Tuning a minibinder against an Arenimonas polyketide cyclase

The starting design is a 63-residue minibinder with three helices. Its second and third helices lie against a largely hydrophobic surface of the target, a polyketide cyclase from Arenimonas.

Starting design: QLSREEALERLLRLIDEFERRSGGSLSSRFRRFILAHKDEFDSEQFEFLYRIVKALEDDDDDD

Target: MHLTVTAERSLPCTPEVAFGMATDPDRFPTFFTGFGPIPGIIGIRLHSPLAVGSQRRVHSADGVILTERVTEHDPPVRHGYTLTGFRPPMSWFINKGESMWTFAGHELGCRVVWAFEFSLNKRWLAPLSSIIVHVLMRRAMHRCLKNMQRALVAPAAAKAT

Here is the predicted structure of the unmutated complex.
């Protein structure tokens, strides 16, 4: 059983800039701050240049280290990866995730679409897993995109953080 | 550190408060689900479920 969640936002930047914000291991943790029991990211470690097959170690605020394996890397248009290594409590609900970012340029900026698909661990937990994915994770993803927008208007965003 | 029974009782009180404010069927389904499966959760799991309900109360920070 799979659950999918999508967040989207137009950013006032080029696709190259948006792609960089989503994939830069030093910057992305400042945007994905979490929501409720969805932990934020405090660090990302990348040991090789980004390419299909590259792995990232994602250090979550709750102390869990997740592994991302890049499945698509077509800068500045698409970036996809799998997400594994969940531990309790999240692993009670989620087995793995699959993510896709798409970036489409337009006259006033870049439309960013971020989708996640989660494989559920236990079918009887599906009602709780649905809340986690469709409400909590969706909120965390939307907040992340909003933080990326705020960073692009940094002179006006000094009080937003 | 709450016992299993204390964690469940605290969770159910929070769900009742959320239901009174929201009045939605989601709260009723959540309560029914918790009670139907209460023996399958330990205190740590009930504490996590509590955090879920709290987050539902505190939503819309992204306005």
């Amino acid at each position: 059983m799979h659950l999918t969640v999508t967040a989207e936002r137009s950013l006032p930047c080029t696709p190259e800039v948006a792609f960089g914000m989503a994939t830069d291991p030093d910057r992305f943790p400042t945007f994905f701050t979490g929501f409720g029991p969805i932990p934020g990211i405090i660090g990302i470690r990348l040991h090789s240049p980004l390419a299909v097959g590259s792995q990232r170690r994602v250090h979550s605020a709750d102390g869990v280290i997740l592994t991302e394996r890049v499945t698509e890397h077509d800068p500045p248009v698409r970036h996809g990866y799998t997400l594994t290594g969940f531990r309790p409590p999240m692993s009670w609900f989620i087995n793995k995730g699959e993510s896709m970012w798409t970036f489409a340029g337009h006259e006033l900026g870049c439309r960013v679409v971020w989708a996640f698909e989660f494989s559920l661990n236990k079918r009887w937990l599906a009602p709780l897993s649905s809340i986690i994915v469709h409400v909590l994770m969706r909120r965390a993803m939307h907040r992340c995109l909003k933080n990326m927008q705020r960073a692009l208007v940094a002179p006006a965003a000094a009080k937003a953080t | 550190q709450l016992s299993r029974e204390e964690a469940l009782e605290r969770l159910l009180r929070l769900i009742d408060e959320f239901e009174r404010r929201s009045g939605g069927s989601l709260s009723s389904r959540f309560r029914r689900f918790i009670l139907a499966h209460k023996d399958e959760f330990d205190s740590e799991q009930f504490e996590f479920l509590y955090r879920i309900v709290k987050a539902l109360e505190d939503d819309d920070d992204d306005d």

In and just after helix 2, binder F30, F33, H37, E40 and F41 cover a patch formed by target W124, L125, P127 and L128. On helix 3, binder F48 nestles among target P37, P89, W92 and F93, while binder I52 and L56 meet target I131, I132, V135 and L136. All structures and binding effects here are computed, and it would take experiments to confirm them. Every swap is in the binder, and only variants predicted to improve on the running best are carried forward.

1. Problem: Binder D59, on helix 3, grazes target F35 and R139. Binder D62 forms a salt bridge with target R143 and a backbone hydrogen bond to target K146. How do D59I and D62E look for binding? Solution: Promising: predicted binding improves, and this becomes the running best. I59 rests against target F35 and R139, while E62 pairs with target R139. A hydrophobic side chain plausibly suits the aromatic ring better than aspartate does, though either swap could supply the gain.

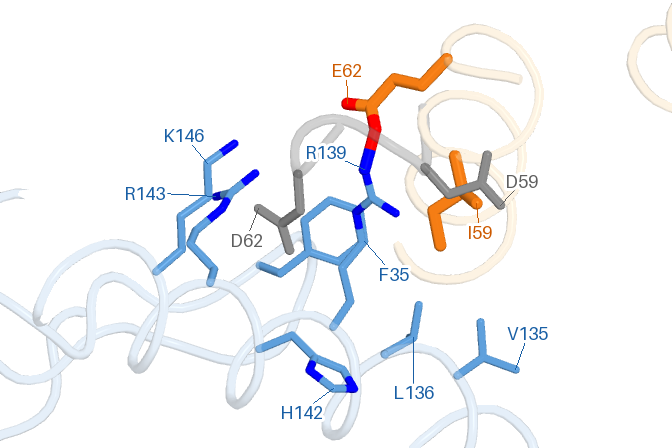
D59I and D62E near target F35, R139, R143 and K146, with old side chains gray, new ones orange and target residues blue. Dashes in these pictures mark polar contacts in a single prediction; the text goes by what most predictions agree on, which may be fewer bonds.

2. Problem: Binder F33, on helix 2, touches target W124, L125, P127 and L128. Is F33H predicted to improve on the running best? Solution: No, it is roughly equal, so F33 stays. H33 keeps target P127 and L128 and hydrogen-bonds to the backbone of target W124, while binder F48 gains contact with target W92. The polar bond may offset the lost hydrophobic contact.

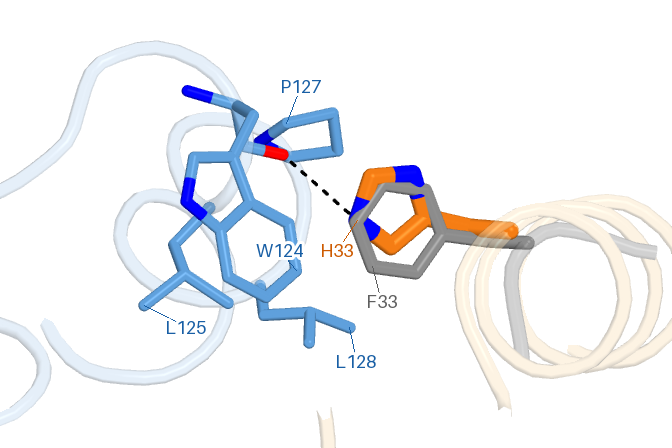
F33H beside target W124, L125, P127 and L128.

3. Problem: Binder F30, on helix 2, now lies against target L128 and I131. What's the binding verdict on F30V? Solution: Favorable: predicted binding is stronger, and V30 is kept. Valine only brushes target I131, so added contact cannot explain the gain. Perhaps the large ring crowds the interface and a smaller side chain lets the helix settle.

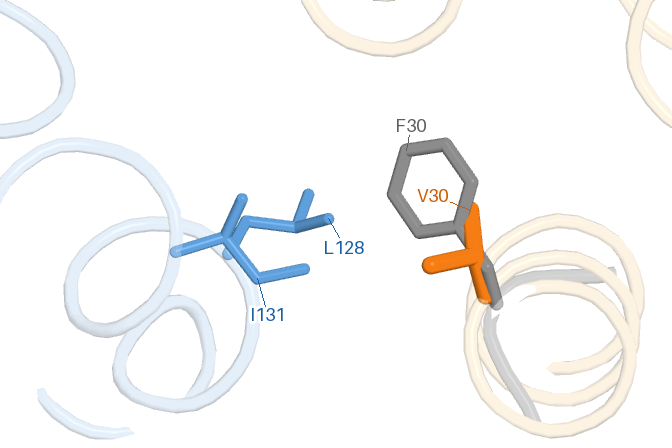
F30V beside target L128 and I131.

4. Problem: Binder R4, on helix 1, has no lasting target contact, while F33 covers target W124, L125, P127 and L128. How would you summarise the effect of R4A with F33H? Solution: Reduced binding is predicted, and the pair is dropped. H33 again trades some hydrophobic contact for a bond to the target W124 backbone, and binder R51 loses target P37. Since F33H alone was neutral, R4A or the changed background may be responsible.

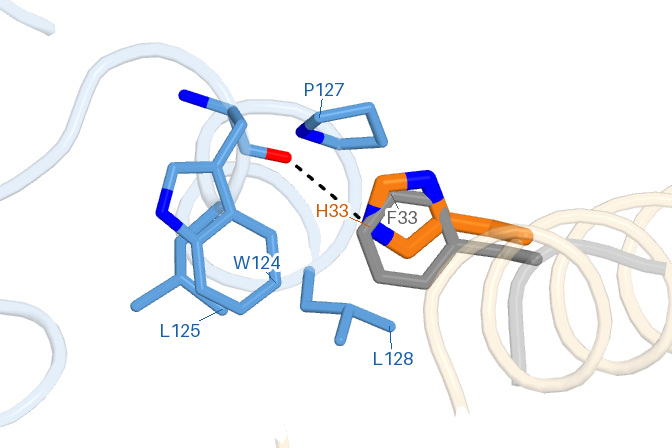
F33H with target W124, L125, P127 and L128.

5. Problem: On helix 3, binder I52 meets target I132 and L136, and binder I59 meets target F35 and R139. How do I52Y and I59E look for binding? Solution: Very poor: predicted binding deteriorates sharply, and both isoleucines stay. The variant cannot be placed reliably, so its contacts are unknown. Tyrosine may be too bulky, and glutamate returns a charge to a hydrophobic contact, but their effects cannot be separated.

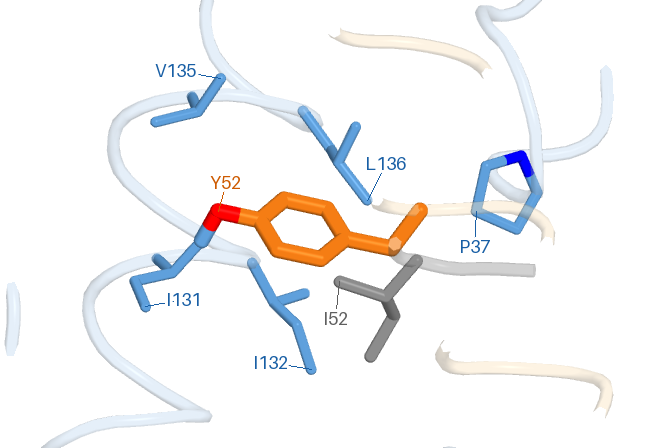
I52Y among target P37, I131, I132, V135 and L136.

6. Problem: Binder S22 sits in a loop without steady target contact. On helix 2, binder L26 touches target I131 and binder E40 touches target W124. Are S22Y, L26D and E40R together predicted to be an improvement? Solution: No, a step backward, and none is kept. R40 still meets target W124, but neither Y22 nor D26 engages the target. Losing the leucine contact might contribute in this setting, though no swap is isolated.

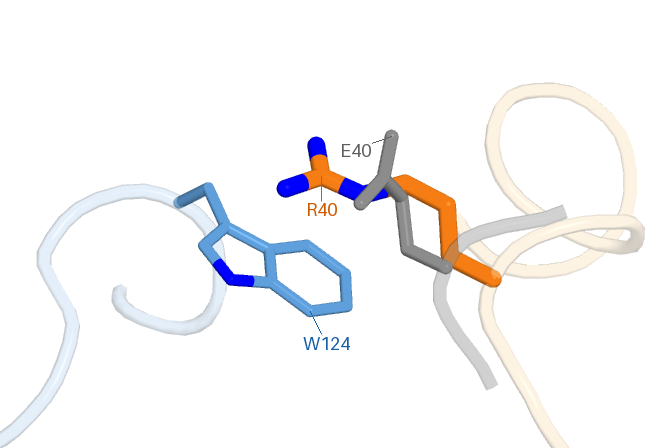
E40R beside target W124.

7. Problem: Binder F33 covers the target W124 patch, and binder F48 sits against target P37, P89, M90 and F93. What's the verdict on F33I with F48L? Solution: Unfavorable: modelled binding is weaker, so both rings stay. I33 loses target W124 and L125, and L48 loses target P37. Binder V30 picks up target L128 and binder L49 picks up target F93, but this apparently fails to replace the broad aromatic surfaces.

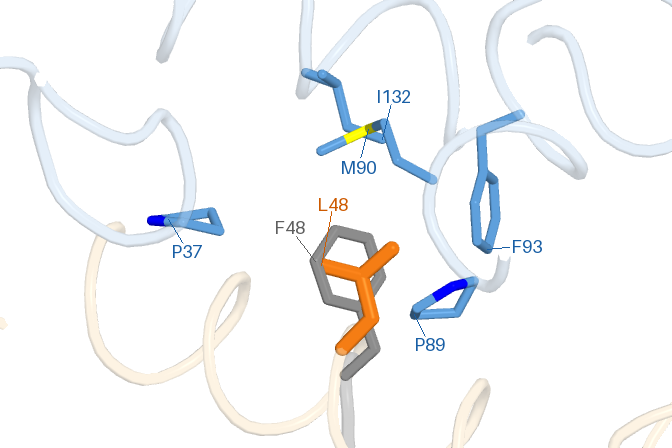
F48L among target P37, P89, M90, F93 and I132.

8. Problem: Binder E40 touches target W124, while binder I34 on helix 2 and E47 on helix 3 make no regular target contact. What is the binding consequence of I34V, E40R and E47Q? Solution: Enhanced binding is predicted, and all three join the running best. R40 lies against target W124, and the other two remain out of contact. Arginine can interact favorably with a tryptophan ring, but E40R also appeared in the losing variant 6, and the contacts do not settle the cause.

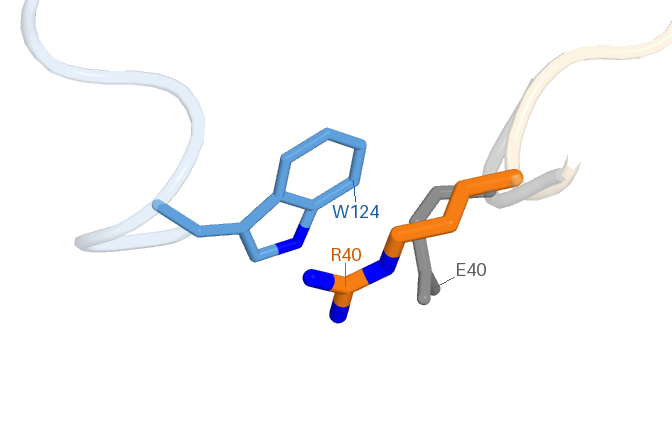
E40R next to target W124.

9. Problem: On helix 3, binder Q45 touches target W92, binder R51 touches target P37, and binder A55 skims target F35, G36, P37 and L136. How do Q45M, R51Y and A55G look? Solution: Unremarkable, with predicted binding about unchanged, so none is adopted. M45 reaches target P89, W92 and F93, Y51 keeps target P37, and G55 makes only glancing contact. Nearby gains and losses may cancel: binder F48, for example, acquires target M90 and I132 but gives up target W92.

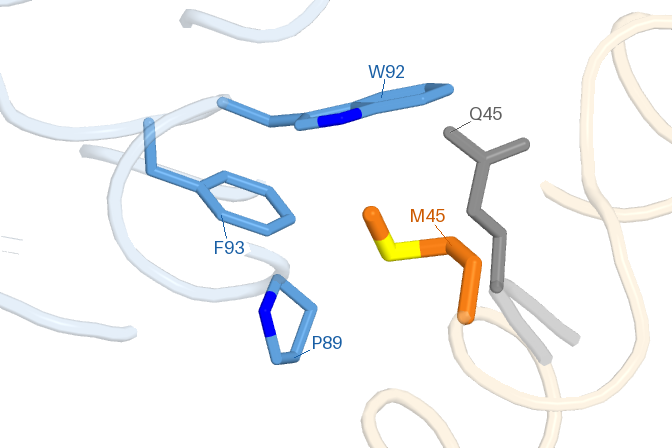
Q45M beside target P89, W92 and F93.

10. Problem: Binder R4 still makes no steady target contact, and F33 still covers the target W124 patch. Are R4A and F33H predicted to improve on the present running best? Solution: No, roughly equal, and they are left out. H33 bonds to the target W124 backbone. Binder V30 and F41 gain target L128, binder A55 gains target L136, and binder L56 loses target V135. The same pair hurt in variant 4, so its effect seems to depend on the surrounding sequence.

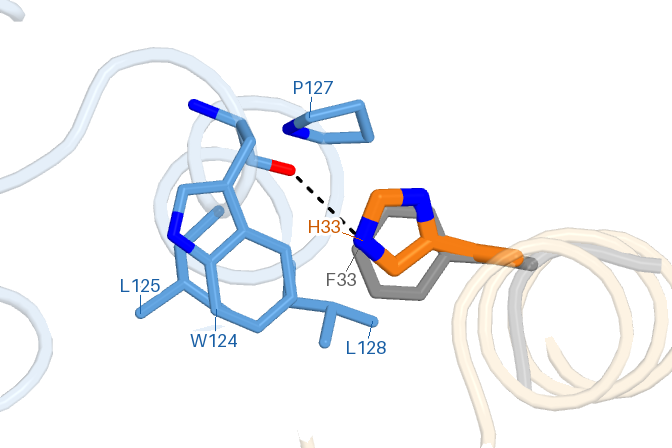
F33H near target W124, L125, P127 and L128.

11. Problem: Binder S22 in the loop and Y50 on helix 3 do not engage the target, whereas F33 lies on the target W124 patch. What's the verdict on S22Y, F33H and Y50L? Solution: Unfavorable: weaker binding is expected, and the running best stands. H33 makes its backbone bond and touches target W124, P127 and L128, while target V135 exchanges binder L56 for L26. These contacts do not explain the decline, which might come from effects of the other swaps on the binder's fold.

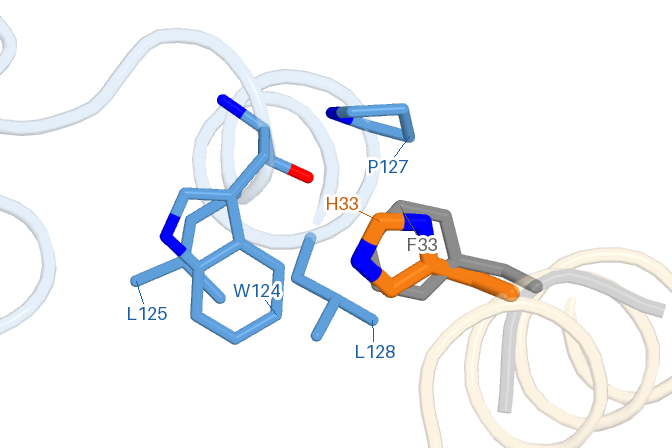
F33H alongside target W124, L125, P127 and L128.

12. Problem: Binder L26 touches target I131, and binder F48 nestles among target P37, P89, W92 and F93. How would you summarise L26A with F48R? Solution: Greatly reduced binding is predicted, and the variant is discarded. No dependable bound arrangement emerges. Placing a charge among prolines and aromatic rings is the likely difficulty, although L26A may contribute.

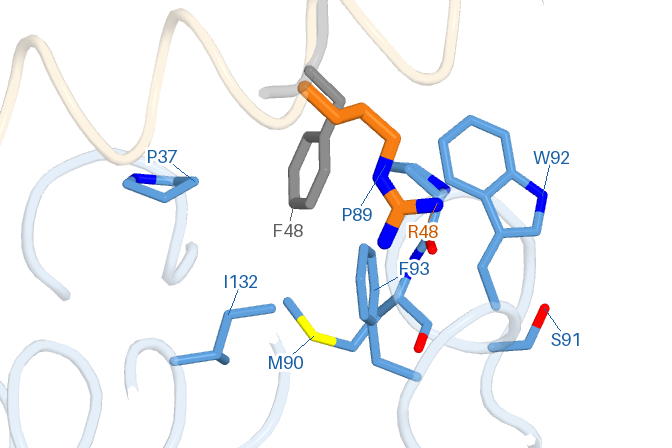
F48R near target P37, P89, W92 and F93, with the variant overlaid on the earlier design's pose.

13. Problem: Binder F33 and F48 occupy their hydrophobic patches, around target W124 and F93 respectively, and binder E62 pairs with target R139. How do F33M, F48L and E62A look? Solution: Very poor: computed binding deteriorates greatly, and none is kept. M33 loses target P127, L48 holds only target P89 and F93, and A62 cannot form the salt bridge. Thinning the interface in several places at once probably accounts for the size of the drop.

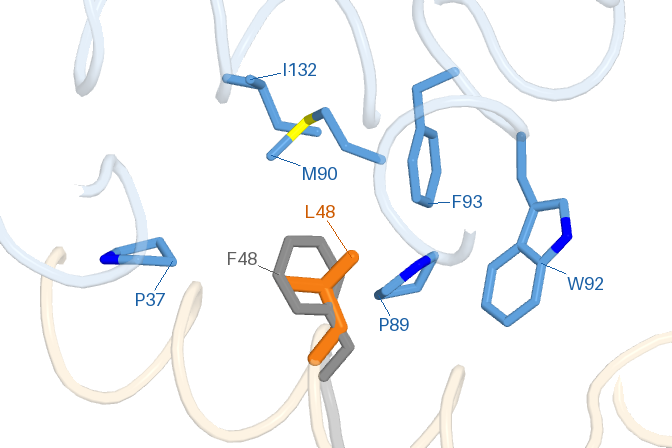
F48L among target P37, P89, W92 and F93.

14. Problem: The ring of binder F48 contacts target P37, P89, W92 and F93. Is F48K alone predicted to be an improvement? Solution: No, a large step backward, so F48 stays. The binder's placement becomes too uncertain to assign contacts. This single swap isolates position 48 and suggests that a flexible, charged chain cannot stand in for a ring in these nonpolar surroundings.

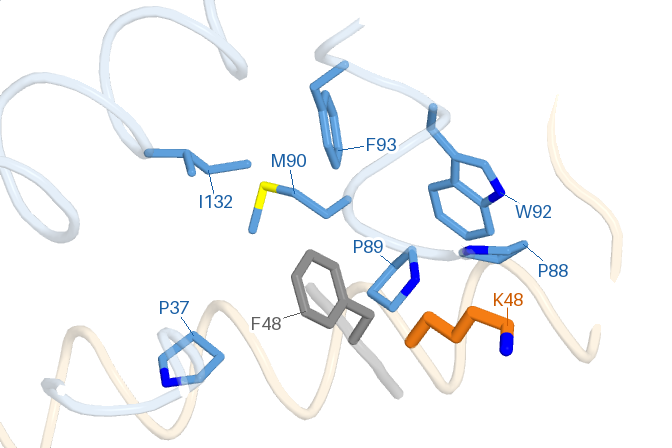
F48K among target P37, P89, W92 and F93.

15. Problem: Binder L26 touches target I131, binder F33 covers the target W124 patch, and binder D42, in a loop, has no steady target partner. What's the verdict on L26D, F33H and D42T? Solution: Favorable: predicted binding is stronger, and all three are carried forward. D26 grazes target I131 and V135, and H33 bonds to the target W124 backbone while keeping target P127 and L128. Binder R29 gains target I131, and binder V30 and F41 gain target L128. Helix 2 may sit more snugly, but L26D and F33H have both appeared in losing variants, so the credit belongs to the combination.

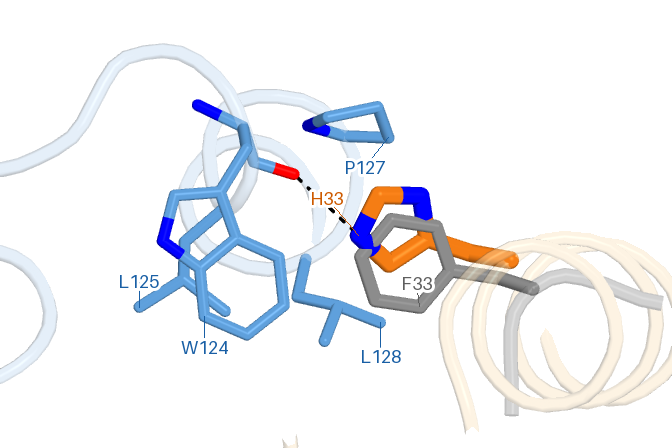
F33H next to target W124, L125, P127 and L128.

16. Problem: Binder E9, L14 and E19 lie on helix 1, none in sustained contact with the target. What is the binding consequence of E9A, L14F and E19I? Solution: Much reduced binding is predicted, and the swaps are dropped. The new residues also make no contact, yet binder R29 loses target I131, and binder V30 and H33 lose target L128. Changes in helix 1 may disturb how helix 2 is presented.

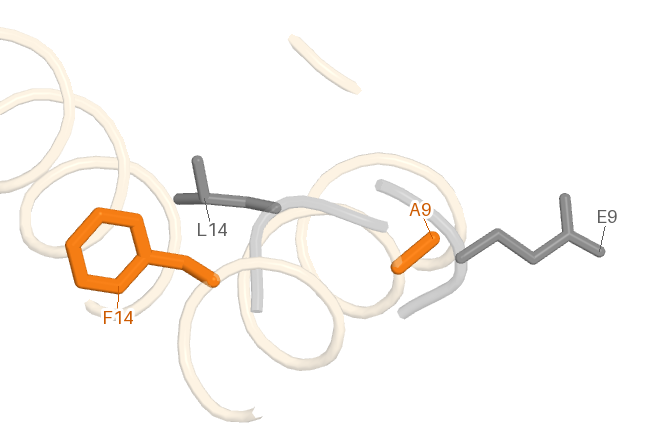
L14F and E9A, with the old binder overlaid on the new pose and no target residue near enough to draw.

17. Problem: Binder V30 now rests against target L128. How does V30F look for binding? Solution: Poor: predicted binding deteriorates, and valine stays. F30 reaches target L128 and I131, but binder R29 loses target I131 and binder A55 loses target L136. Together with variant 3, this suggests that a large ring here makes its contacts at the expense of the overall fit.

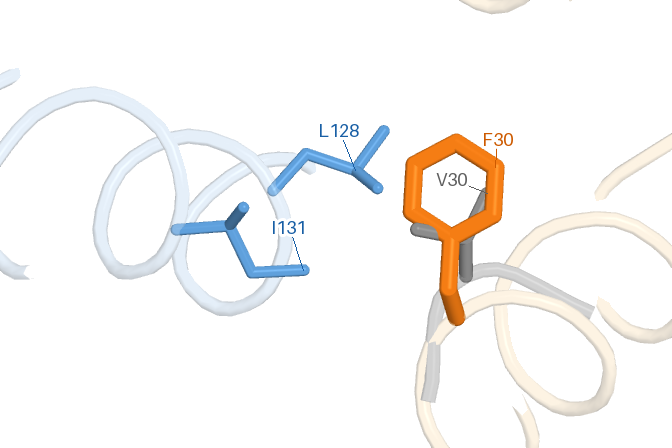
V30F beside target L128 and I131.

18. Problem: Binder S28, on helix 2, has no steady target contact. Binder H33 bonds to target W124 and touches target P127 and L128, and the binder's terminal D63 pairs with target R139. Are S28R, H33V and D63Q predicted to be an improvement? Solution: No, roughly equal, so the running best stands. V33 keeps target P127 and L128 without the hydrogen bond, and R28 and Q63 do not engage. Binder L56 loses target V135, but new contacts from binder D26 to target I131 and binder R29 to target P127 may compensate.

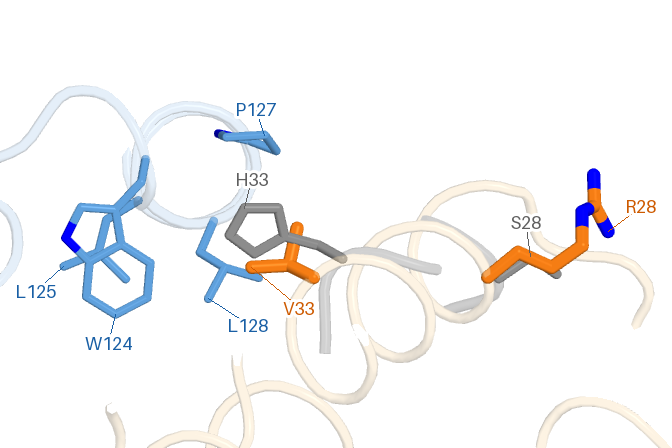
H33V and S28R, shown with target W124, L125, P127 and L128.

19. Problem: Binder L14, S27 and Y50, on helices 1, 2 and 3 respectively, make no lasting target contact. What's the verdict on L14F, S27L and Y50L? Solution: Unfavorable: predicted binding is weaker, and none is kept. The replacements do not engage the target either, so contacts offer no explanation. L14F and Y50L each appeared in an earlier losing variant, hinting at an effect on the binder's own structure.

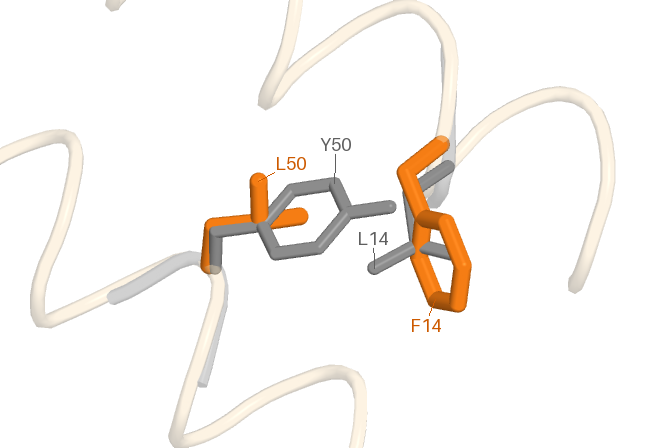
L14F and Y50L, with no target residue near enough to draw.

The overall best is variant 15, which carries L26D, F30V, F33H, I34V, E40R, D42T, E47Q, D59I and D62E. It is predicted to bind far better than the starting design, and its interface is modelled with confidence.

Final design: QLSREEALERLLRLIDEFERRSGGSDSSRVRRHVLAHKDRFTSEQFQFLYRIVKALEDIDDED

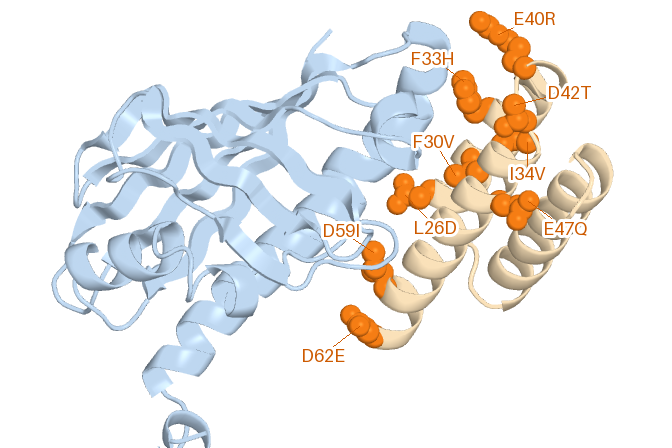
The final complex, with the target pale blue, the binder pale orange and side chains that differ from the start as orange spheres.

The predictions favor a hydrophobic face on binder helix 3. Its clearest requirement is an aromatic F48 against target P37, P89, W92 and F93, since every variant replacing it fares worse. Binder L49, I52, A55 and L56 continue that face along the target helix from L128 to L136. At the end, hydrophobic I59 beside target F35 and acidic E62 beside target R139 are favored as a pair.

On binder helix 2, the predictions prefer a compact valine at position 30, near target L128. Position 33 is more tolerant, with histidine offering a backbone hydrogen bond but no advantage alone. Binder H37, R40 and F41 supply rings and a long side chain around target W124. The predictions argue against a positive charge at binder position 48 and a large ring at 30. On the less certain evidence of combined swaps, they also discourage leucine at 48, tyrosine at 52 with an acid at 59, and treating helix 1 as free to change simply because it does not touch the target.